Biochemist: The target is a cupin domain-containing protein from Bacteroidota: MNIAKEITFNVDKPFVLPIRKTETVHIFALGLLKEQIFAKHKTQIPALLVVLQGSILFRINSEEIRLAALDTYQIPIDTEHDVTGLDEENIFMITKEKA

The starting antibody Fv, numbered sequentially along each chain, is: VH: QVQLVQSGAEVKKTGSSVKVSCKASGYIFLLLNIHWVRQAPGQALEWMGHFNPLRDTEKYNDKFKGRVTLTVDRSMSTAYMELSSLRSEDTAMYYCKTDINLEDYWGQGTMVTVSS VL: DIVMTQSPDSLAVSLGERATINCKSSQSLLNKYSKKDLLTWYQQKPGQPPKLLIYWASTRASGVPDRFSGSGSGTDFTLTISSLQAEDVAVYYCQNSRKKPYTFGQGTKVEIK

Structure prediction before any mutation:
Amino acid sequence: MNIAKEITFNVDKPFVLPIRKTETVHIFALGLLKEQIFAKHKTQIPALLVVLQGSILFRINSEEIRLAALDTYQIPIDTEHDVTGLDEENIFMITKEKA
Amino acid sequence: QVQLVQSGAEVKKTGSSVKVSCKASGYIFLLLNIHWVRQAPGQALEWMGHFNPLRDTEKYNDKFKGRVTLTVDRSMSTAYMELSSLRSEDTAMYYCKTDINLEDYWGQGTMVTVSS
Amino acid sequence: DIVMTQSPDSLAVSLGERATINCKSSQSLLNKYSKKDLLTWYQQKPGQPPKLLIYWASTRASGVPDRFSGSGSGTDFTLTISSLQAEDVAVYYCQNSRKKPYTFGQGTKVEIK
Repeated sequence: MNIAKEITFNVDKPFVLPIRKTETVHIFALGLLKEQIFAKHKTQIPALLVVLQGSILFRINSEEIRLAALDTYQIPIDTEHDVTGLDEENIFMITKEKA
Repeated sequence: QVQLVQSGAEVKKTGSSVKVSCKASGYIFLLLNIHWVRQAPGQALEWMGHFNPLRDTEKYNDKFKGRVTLTVDRSMSTAYMELSSLRSEDTAMYYCKTDINLEDYWGQGTMVTVSS
Repeated sequence: DIVMTQSPDSLAVSLGERATINCKSSQSLLNKYSKKDLLTWYQQKPGQPPKLLIYWASTRASGVPDRFSGSGSGTDFTLTISSLQAEDVAVYYCQNSRKKPYTFGQGTKVEIK
């Protein structure tokens, strides 16, 4: 599977690409167009965000954090966050892993 | 340092084609879209389109319908804009640009002069 | 296509005085999800490519002096230079950054009186 080829960008909503799901691991990629938002979320499982293409605005705890391609961010549990695309087409990956 | 270096000025006759290059350095070329914008002398800027070098996909301004072709050479980190069926009104400065974290970077511009 | 209309076409202002440029879009530039107005301002000096001044209608780009400010929302936007400096002589463009094609205003030439 090539994530960049499997992603379909849609003007109406973010595209979610399933990659792997087990009892302990959930990995998916997201495609965001420019200024498209992956709406506010909480996670009950620790998550790692990796930017694969473009750049994103990550909002958490009243802060705005710019993440460029190949940046990573560890998302704490039970904390509201959202993601906005900054380049024309943006791809990031979320890995959730249970302890 | 991010740099976009464009090919030199061109003088063309109406009905011919021009291909402008834009060599990128200072970042990983595949990771960002690249845009083309032109400006006729004394006129407003016009967005022509963009290209995603990772996906090998493009979007065009319909105003240039069928006359503009955007491509890349990944091995050389270089973007190309080709404009065909040139008219005198295509005389303009042609720019490539990219955006990194809400900072933009522009090539120096390529003047294309079209005469009959 | 979203039509961007600037006023005035040219403006002469004394050093240290305020310059005001208006930009009107034919459609709203508000992104209802992010609550950002997707309006960009550029400065272009002779012989140079455009330089980003303001994005999201009111956010200054890195390295842009505090005398530059953007305001407005929806369809009506303003660029203000609070105290004009000699180096601010340029043409200023607003751009629709919401919807392709990303159209530009016709430009406003700012000169020192």

Structural biologist: All structures and effects on binding here are computed predictions, not measurements.

Biochemist: What comes of the first round, VL Tyr33His + Lys36Arg, in CDR-L1?

Structural biologist: Predicted binding is stronger, so the pair becomes the running best. VL Tyr33 rests against target Ile37, whereas histidine only grazes Ile37 and Glu35. VL Lys36 forms a salt bridge with target Glu64; arginine keeps it and also reaches Glu35, despite lying near the target's positive Arg59. Its broad charged tip may suit this acidic patch, though either mutation could be responsible.

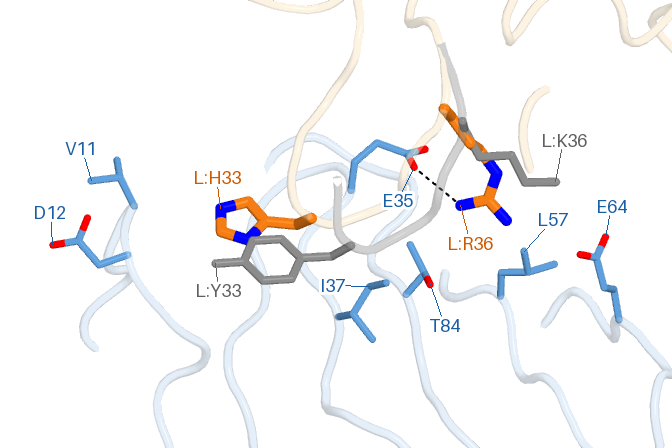
VL Lys36Arg + Tyr33His near target Glu35, Ile37 and Glu64, with old side chains gray, new ones orange and target residues blue. Dashes in these pictures mark polar contacts in a single prediction; a bond that most other predictions lack is treated as absent in the text.

Biochemist: How about VL Leu38Lys + Tyr55Ser?

Structural biologist: Predicted binding is much weaker, with no reliable pose. In the running best, VL Leu38 of CDR-L1 lies against target Glu35, and the framework's Tyr55 hydrogen-bonds to target Arg66. Serine is probably too short for that bond, and lysine gives up a compact nonpolar surface.

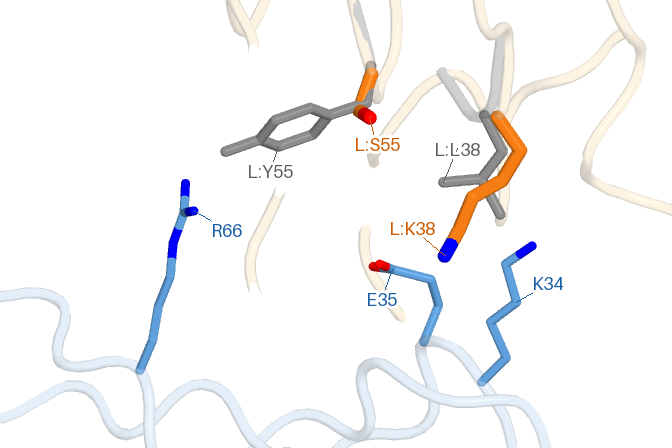
VL Leu38Lys + Tyr55Ser laid onto the earlier pose, near target Lys34, Glu35 and Arg66.

Biochemist: And VH Arg55Phe + Leu102His?

Structural biologist: These are predicted to be very harmful, and the antibody has no convincing placement. VH Arg55, in CDR-H2, hydrogen-bonds to the backbone of target Ala4 and Ile7 while lying against Ala4 and Phe9. A phenylalanine side chain cannot donate those bonds. Histidine also adds polarity where CDR-H3's Leu102 meets target Arg66 and Leu86.

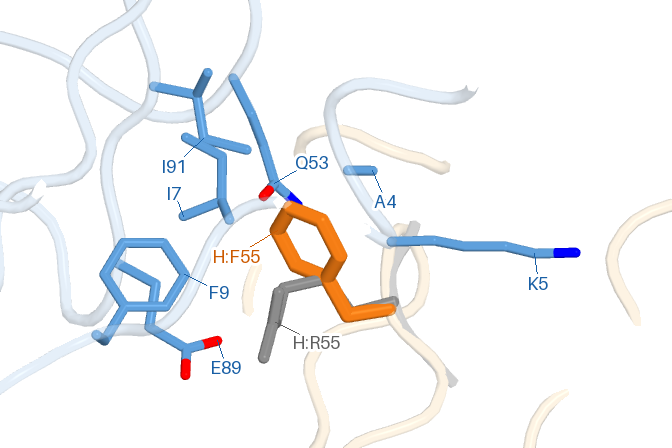
VH Arg55Phe laid onto the earlier pose, near target Ala4, Ile7 and Phe9.

Biochemist: What does VH Arg55Asp + Asn101Arg do?

Structural biologist: The modelled interaction gets far weaker, leaving the pose uncertain. Aspartate would offer negative charge to backbone carbonyls that need a donor. VH Asn101, in CDR-H3, makes a backbone hydrogen bond with target Arg66 and touches Ala68, so an arginine there might meet repulsion.

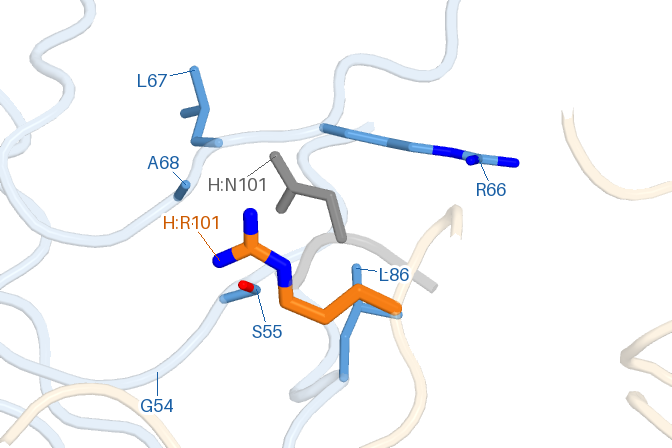
VH Asn101Arg laid onto the earlier pose, near target Arg66 and Ala68.

Biochemist: Next is VH Arg55Asn + VL Asn31Trp.

Structural biologist: That is predicted to weaken binding greatly, and no dependable pose emerges. Asparagine can donate hydrogen bonds, but probably lacks arginine's reach to the target backbone. VL Asn31, in CDR-L1, only brushes target Glu35, and tryptophan may not fit there.

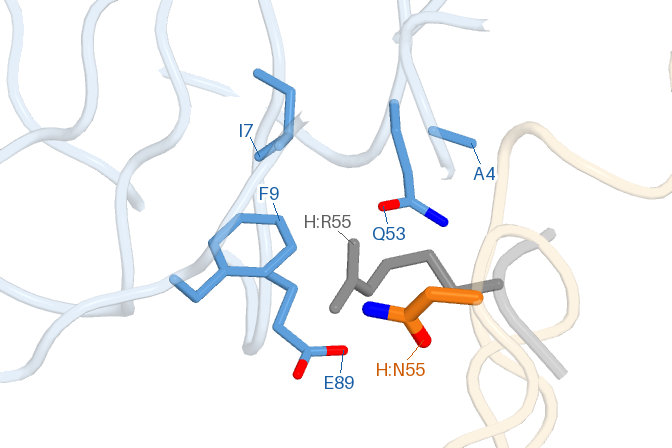
VH Arg55Asn near target Ala4, Ile7 and Phe9.

Biochemist: What about VH Asn101Gln + VL Tyr102Phe?

Structural biologist: Predicted binding is weaker. VH Gln101 loses the backbone bond to target Arg66 and merely skims Lys34, Ser55, Leu86 and Asp87. In CDR-L3, phenylalanine still lies against target Glu88 but lacks the hydroxyl that bonded to it. VH Asn33 also leaves Glu88, while VL Asn31 settles against target Glu35. The lost hydrogen bonds are a plausible cost.

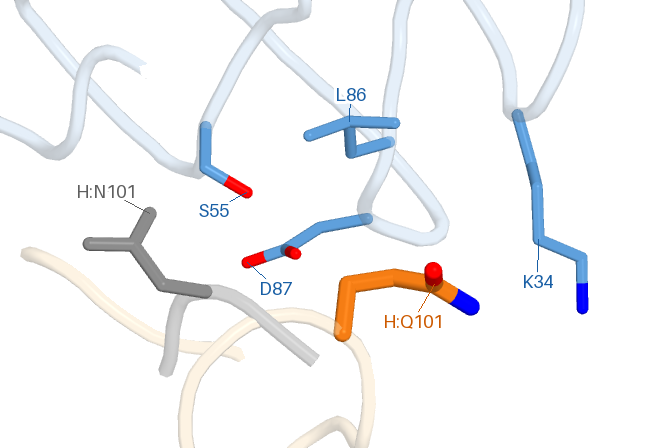
VH Asn101Gln near target Lys34, Ser55, Leu86 and Asp87, with the old binder laid onto the new pose.

Biochemist: How does VH Asn52Ser + Asn101Tyr fare?

Structural biologist: The modelled interaction gets weaker. VH Asn52, in CDR-H2, hydrogen-bonds to target Gln53 and Glu89; the shorter serine keeps only Gln53. VH Tyr101 retains the Arg66 backbone bond, spreads over target Arg66, Leu67 and Ala68, and bonds to Asp71. However, CDR-H1 loses its backbone bonds to target Gln53 and Gly54, so local gains apparently fail to cover losses elsewhere.

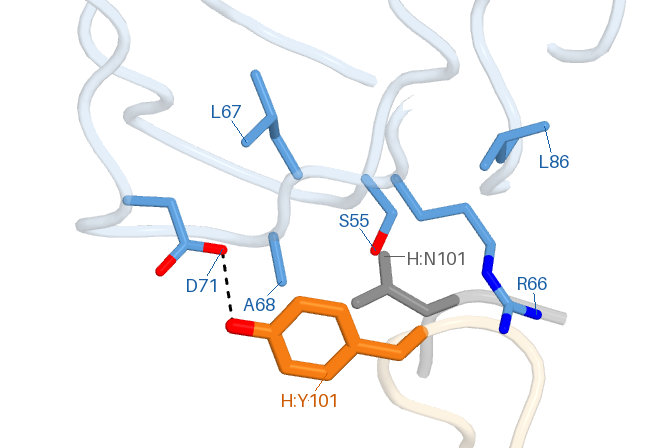
VH Asn101Tyr near target Arg66, Leu67, Ala68 and Asp71.

Biochemist: And VH Leu30Phe + Leu54Met?

Structural biologist: They are predicted to be harmless but no help, so the running best stays. VH position 30, in CDR-H1, bonds to target Gln53 through its backbone, which phenylalanine preserves. In CDR-H2, methionine covers target Ala4 and Gln53 as leucine does, consistent with their similar size and nonpolar character.

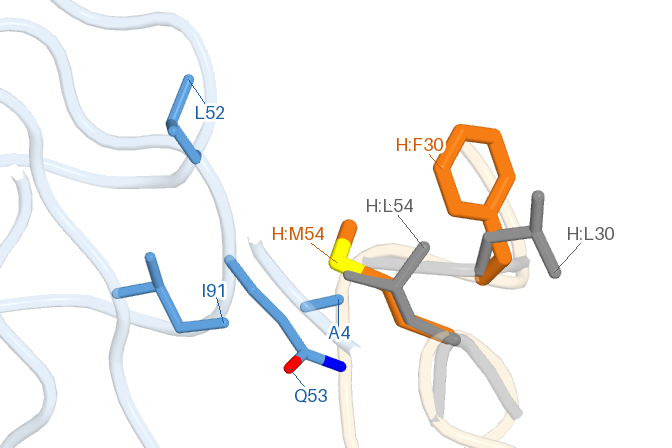
VH Leu54Met + Leu30Phe near target Ala4 and Gln53.

Biochemist: What happens with VH Asn33Arg + VL Leu38Arg?

Structural biologist: Predicted binding is far weaker, without a trustworthy pose. VH Asn33, in CDR-H1, sits against target Glu88, and VL Leu38 against Glu35. Arginine looks complementary to glutamate, but these close-fitting spots may have no room for it.

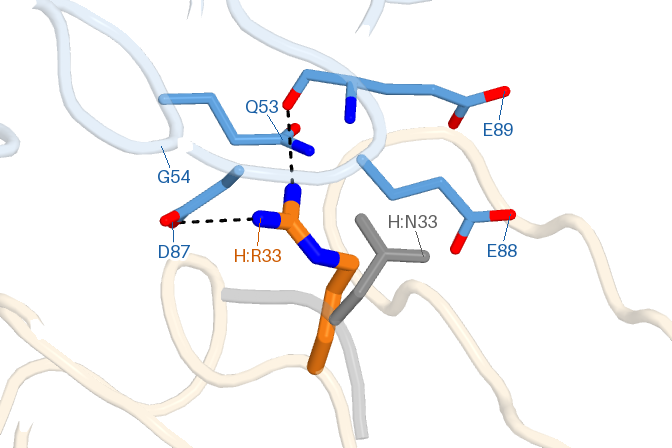
VH Asn33Arg near target Asp87, Glu88 and Glu89.

Biochemist: Then VH Leu54Asp + Arg55Asp?

Structural biologist: This is predicted to be severely harmful, and the binding arrangement is unresolved. It removes the nonpolar cover on target Ala4 and the donor to the target backbone. It would also put negative charges near target Glu89, which probably repels them.

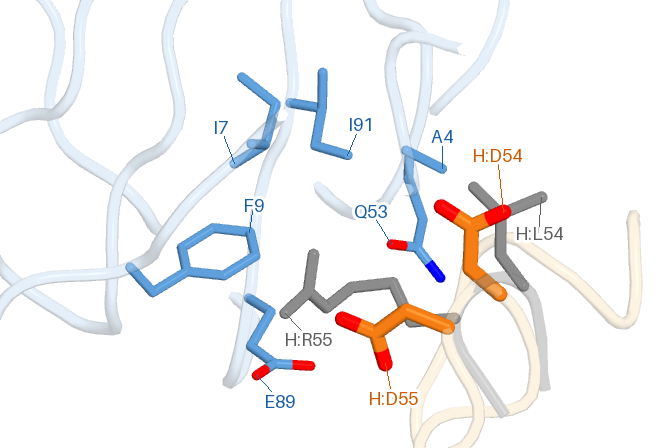
VH Arg55Asp + Leu54Asp laid onto the earlier pose, near target Ala4, Ile7 and Glu89.

Biochemist: Where does VH Leu30His + Arg55Pro lead?

Structural biologist: To much weaker predicted binding and no credible pose. Proline cannot replace arginine's bonds to target Ala4 and Ile7, and may distort CDR-H2. Histidine could in principle keep VH position 30's backbone bond to target Gln53, but its effect cannot be separated.

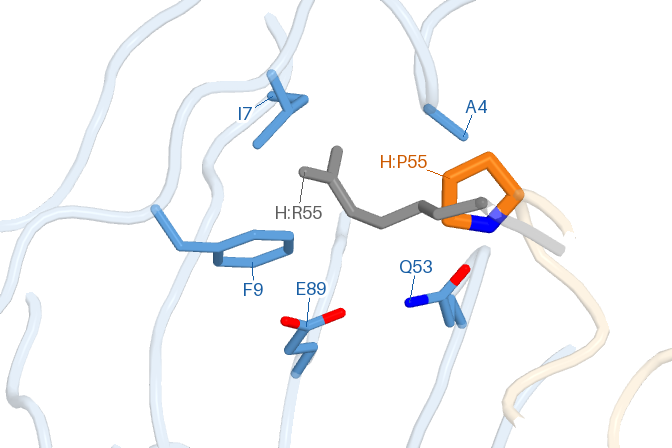
VH Arg55Pro near target Ala4, Ile7 and Phe9.

Biochemist: What of VH Leu31Ile + Leu102Trp?

Structural biologist: The pair is predicted to weaken binding. In CDR-H1, Ile31 keeps leucine's backbone bond to target Gly54 and its contact with Ala69 and Leu70. VH Trp102 likewise still meets target Arg66 and Leu86. VH Leu32 loses touch with target Gly54, while VL Asn31 gains contact with Glu35. Such small shifts do not clearly explain the result.

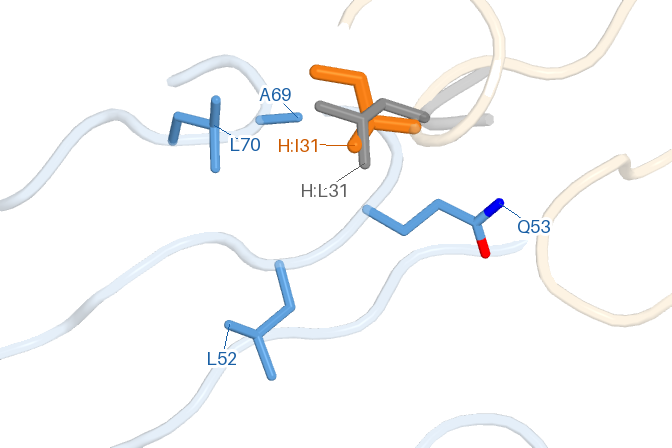
VH Leu31Ile near target Gln53, Ala69 and Leu70.

Biochemist: And VH Leu30Ile + Arg55Lys?

Structural biologist: The modelled interaction gets stronger, and this becomes the running best. VH Ile30 keeps the backbone bond to target Gln53. Like arginine, VH Lys55 bonds to the backbone of target Ala4 and Ile7 and lies against Ala4 and Phe9. A long, positive donor seems to be what that pocket accepts, though the unchanged contacts leave the gain unexplained.

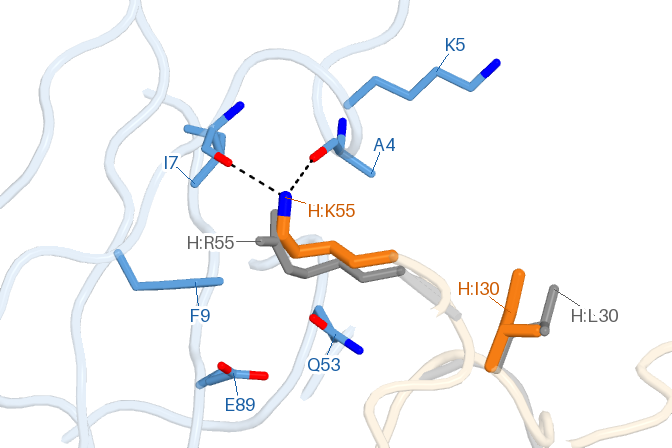
VH Arg55Lys + Leu30Ile near target Ala4, Ile7, Phe9 and Gln53.

Biochemist: How about VH Asp104Ser + VL Arg36Gln?

Structural biologist: Predicted binding is weaker. VH position 104, in CDR-H3, has no lasting target contact with either residue. Neutral VL Gln36 escapes the like charge of target Arg59 but gives up the salt bridge to Glu64, which is the more visible explanation.

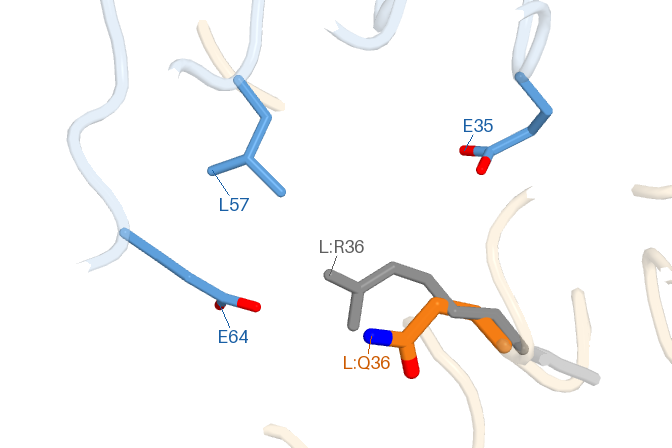
VL Arg36Gln near target Glu35, Leu57 and Glu64.

Biochemist: What does VH Asn33Ile + Asp104Thr bring?

Structural biologist: It is predicted to be helpful, and is carried forward as the running best. VH Ile33 lies against target Glu89 as well as Glu88, perhaps fitting along their nonpolar stems. VH Thr104 still makes no lasting contact, though it could act indirectly. The interface also shifts: VH Asn101 gains contact with target Ser55 and a backbone bond to Asp87. CDR-H1 loses its backbone bonds to target Gln53 and Gly54, and VH Leu31 trades Ala69 for Gln53.

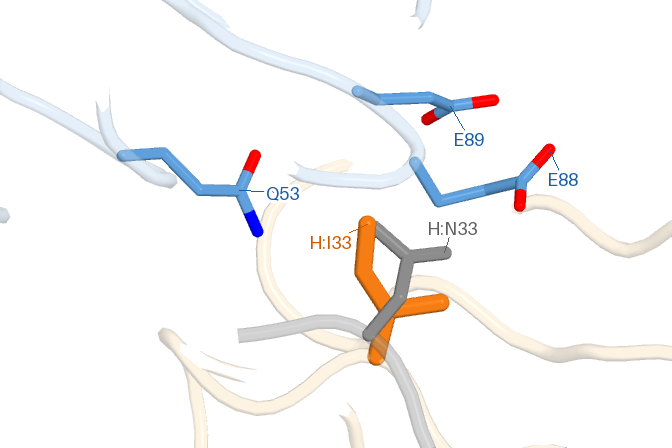
VH Asn33Ile near target Gln53, Glu88 and Glu89.

Biochemist: And VH Ile100Val + VL Arg36Lys?

Structural biologist: The modelled interaction gets much weaker. VH Ile100, in CDR-H3, just grazes target Asp87, and valine loses even that. VL Arg36 at this stage pairs with target Glu35, whereas lysine pairs with Glu64. VH Asn101 loses target Ser55 and Asp87, and VH Leu31 moves from Gln53 to Leu70. VL His33 gains a backbone bond to target Arg59, and VL Arg98 a salt bridge to Glu35. These conservative swaps seem to rearrange the interface unfavorably.

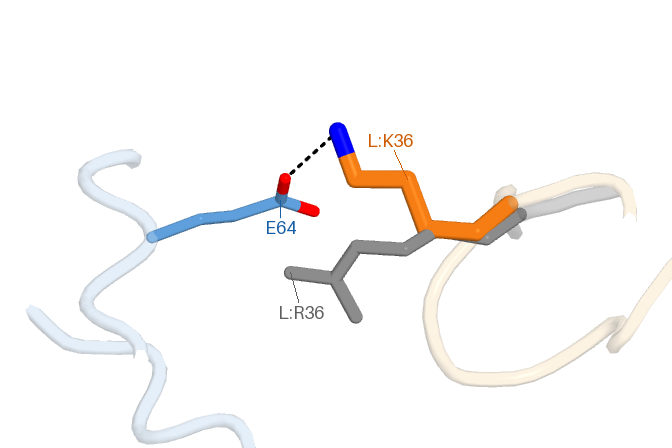
VL Arg36Lys near target Glu64, with the old binder laid onto the new pose.

Biochemist: What about VH Ile33His + Leu54Ser?

Structural biologist: Predicted binding is far weaker, and the pose cannot be trusted. Histidine may fit poorly where isoleucine meets target Glu88 and Glu89, and serine is probably too small to cover Ala4 and Gln53.

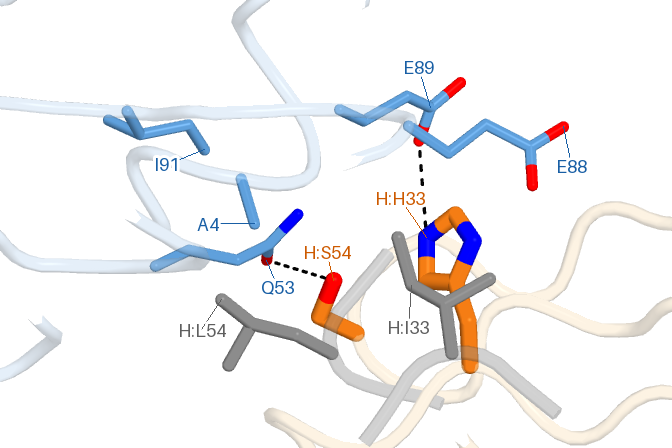
VH Ile33His + Leu54Ser near target Ala4, Gln53, Glu88 and Glu89.

Biochemist: And VH Asn52Asp + VL Arg36Asn?

Structural biologist: They are predicted to weaken binding sharply, with no settled pose. Aspartate would replace a hydrogen-bond donor to target Glu89 with a like charge, and asparagine cannot keep the salt bridge to target Glu35.

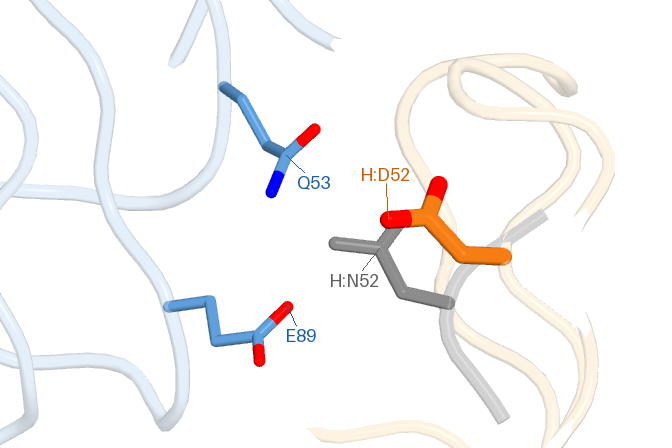
VH Asn52Asp near target Gln53 and Glu89.

Biochemist: Which design is best overall?

Structural biologist: The one carrying VH Leu30Ile + Asn33Ile + Arg55Lys + Asp104Thr and VL Tyr33His + Lys36Arg. Its predicted binding is much stronger than the starting antibody's, and its interface is modelled with confidence.

Its sequence is: VH: QVQLVQSGAEVKKTGSSVKVSCKASGYIFILLIIHWVRQAPGQALEWMGHFNPLKDTEKYNDKFKGRVTLTVDRSMSTAYMELSSLRSEDTAMYYCKTDINLETYWGQGTMVTVSS VL: DIVMTQSPDSLAVSLGERATINCKSSQSLLNKHSKRDLLTWYQQKPGQPPKLLIYWASTRASGVPDRFSGSGSGTDFTLTISSLQAEDVAVYYCQNSRKKPYTFGQGTKVEIK

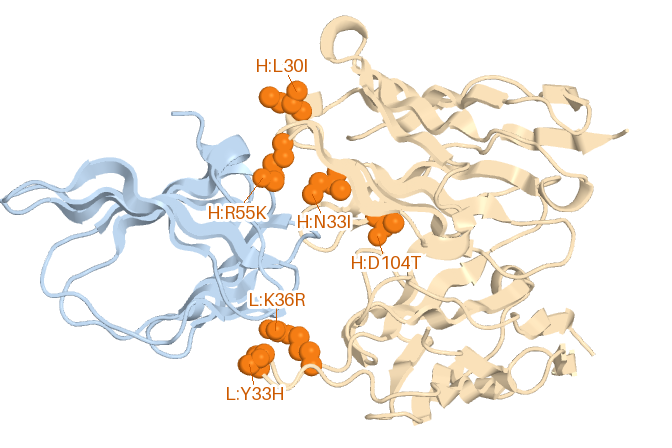
The final complex, with the target pale blue, the binder pale orange and side chains that differ from the start as orange spheres.

Biochemist: So what does this target want from a binder?

Structural biologist: Every mutation comes paired, so individual preferences are inferences. The predictions favor lysine or arginine at VH 55, reaching the backbone of target Ala4 and Ile7, beside leucine or methionine at VH 54. They favor VH Asn52 bonding to target Gln53 and Glu89, and compact, nonpolar VH Ile33 against Glu88 and Glu89. Target Glu88 is further held by VH His35 and His50, the charge of VL Lys100 and the hydroxyl of VL Tyr102.

In CDR-H3, they favor keeping Asn101 by target Ser55 and Asp87, and Leu102 against Arg66 and Leu86. Around target Glu35, they favor VL Arg36 for charge, Leu38 for close fit and Trp56 for hydrogen bonding.

They disfavor acidic residues in CDR-H2 near target Glu89, short or ring-shaped side chains at VH 55, neutral residues at VL 36, and bulkier replacements at VH 33, VH 101, VH 102 or VL 38, even where a positive charge would seem to suit a neighboring glutamate.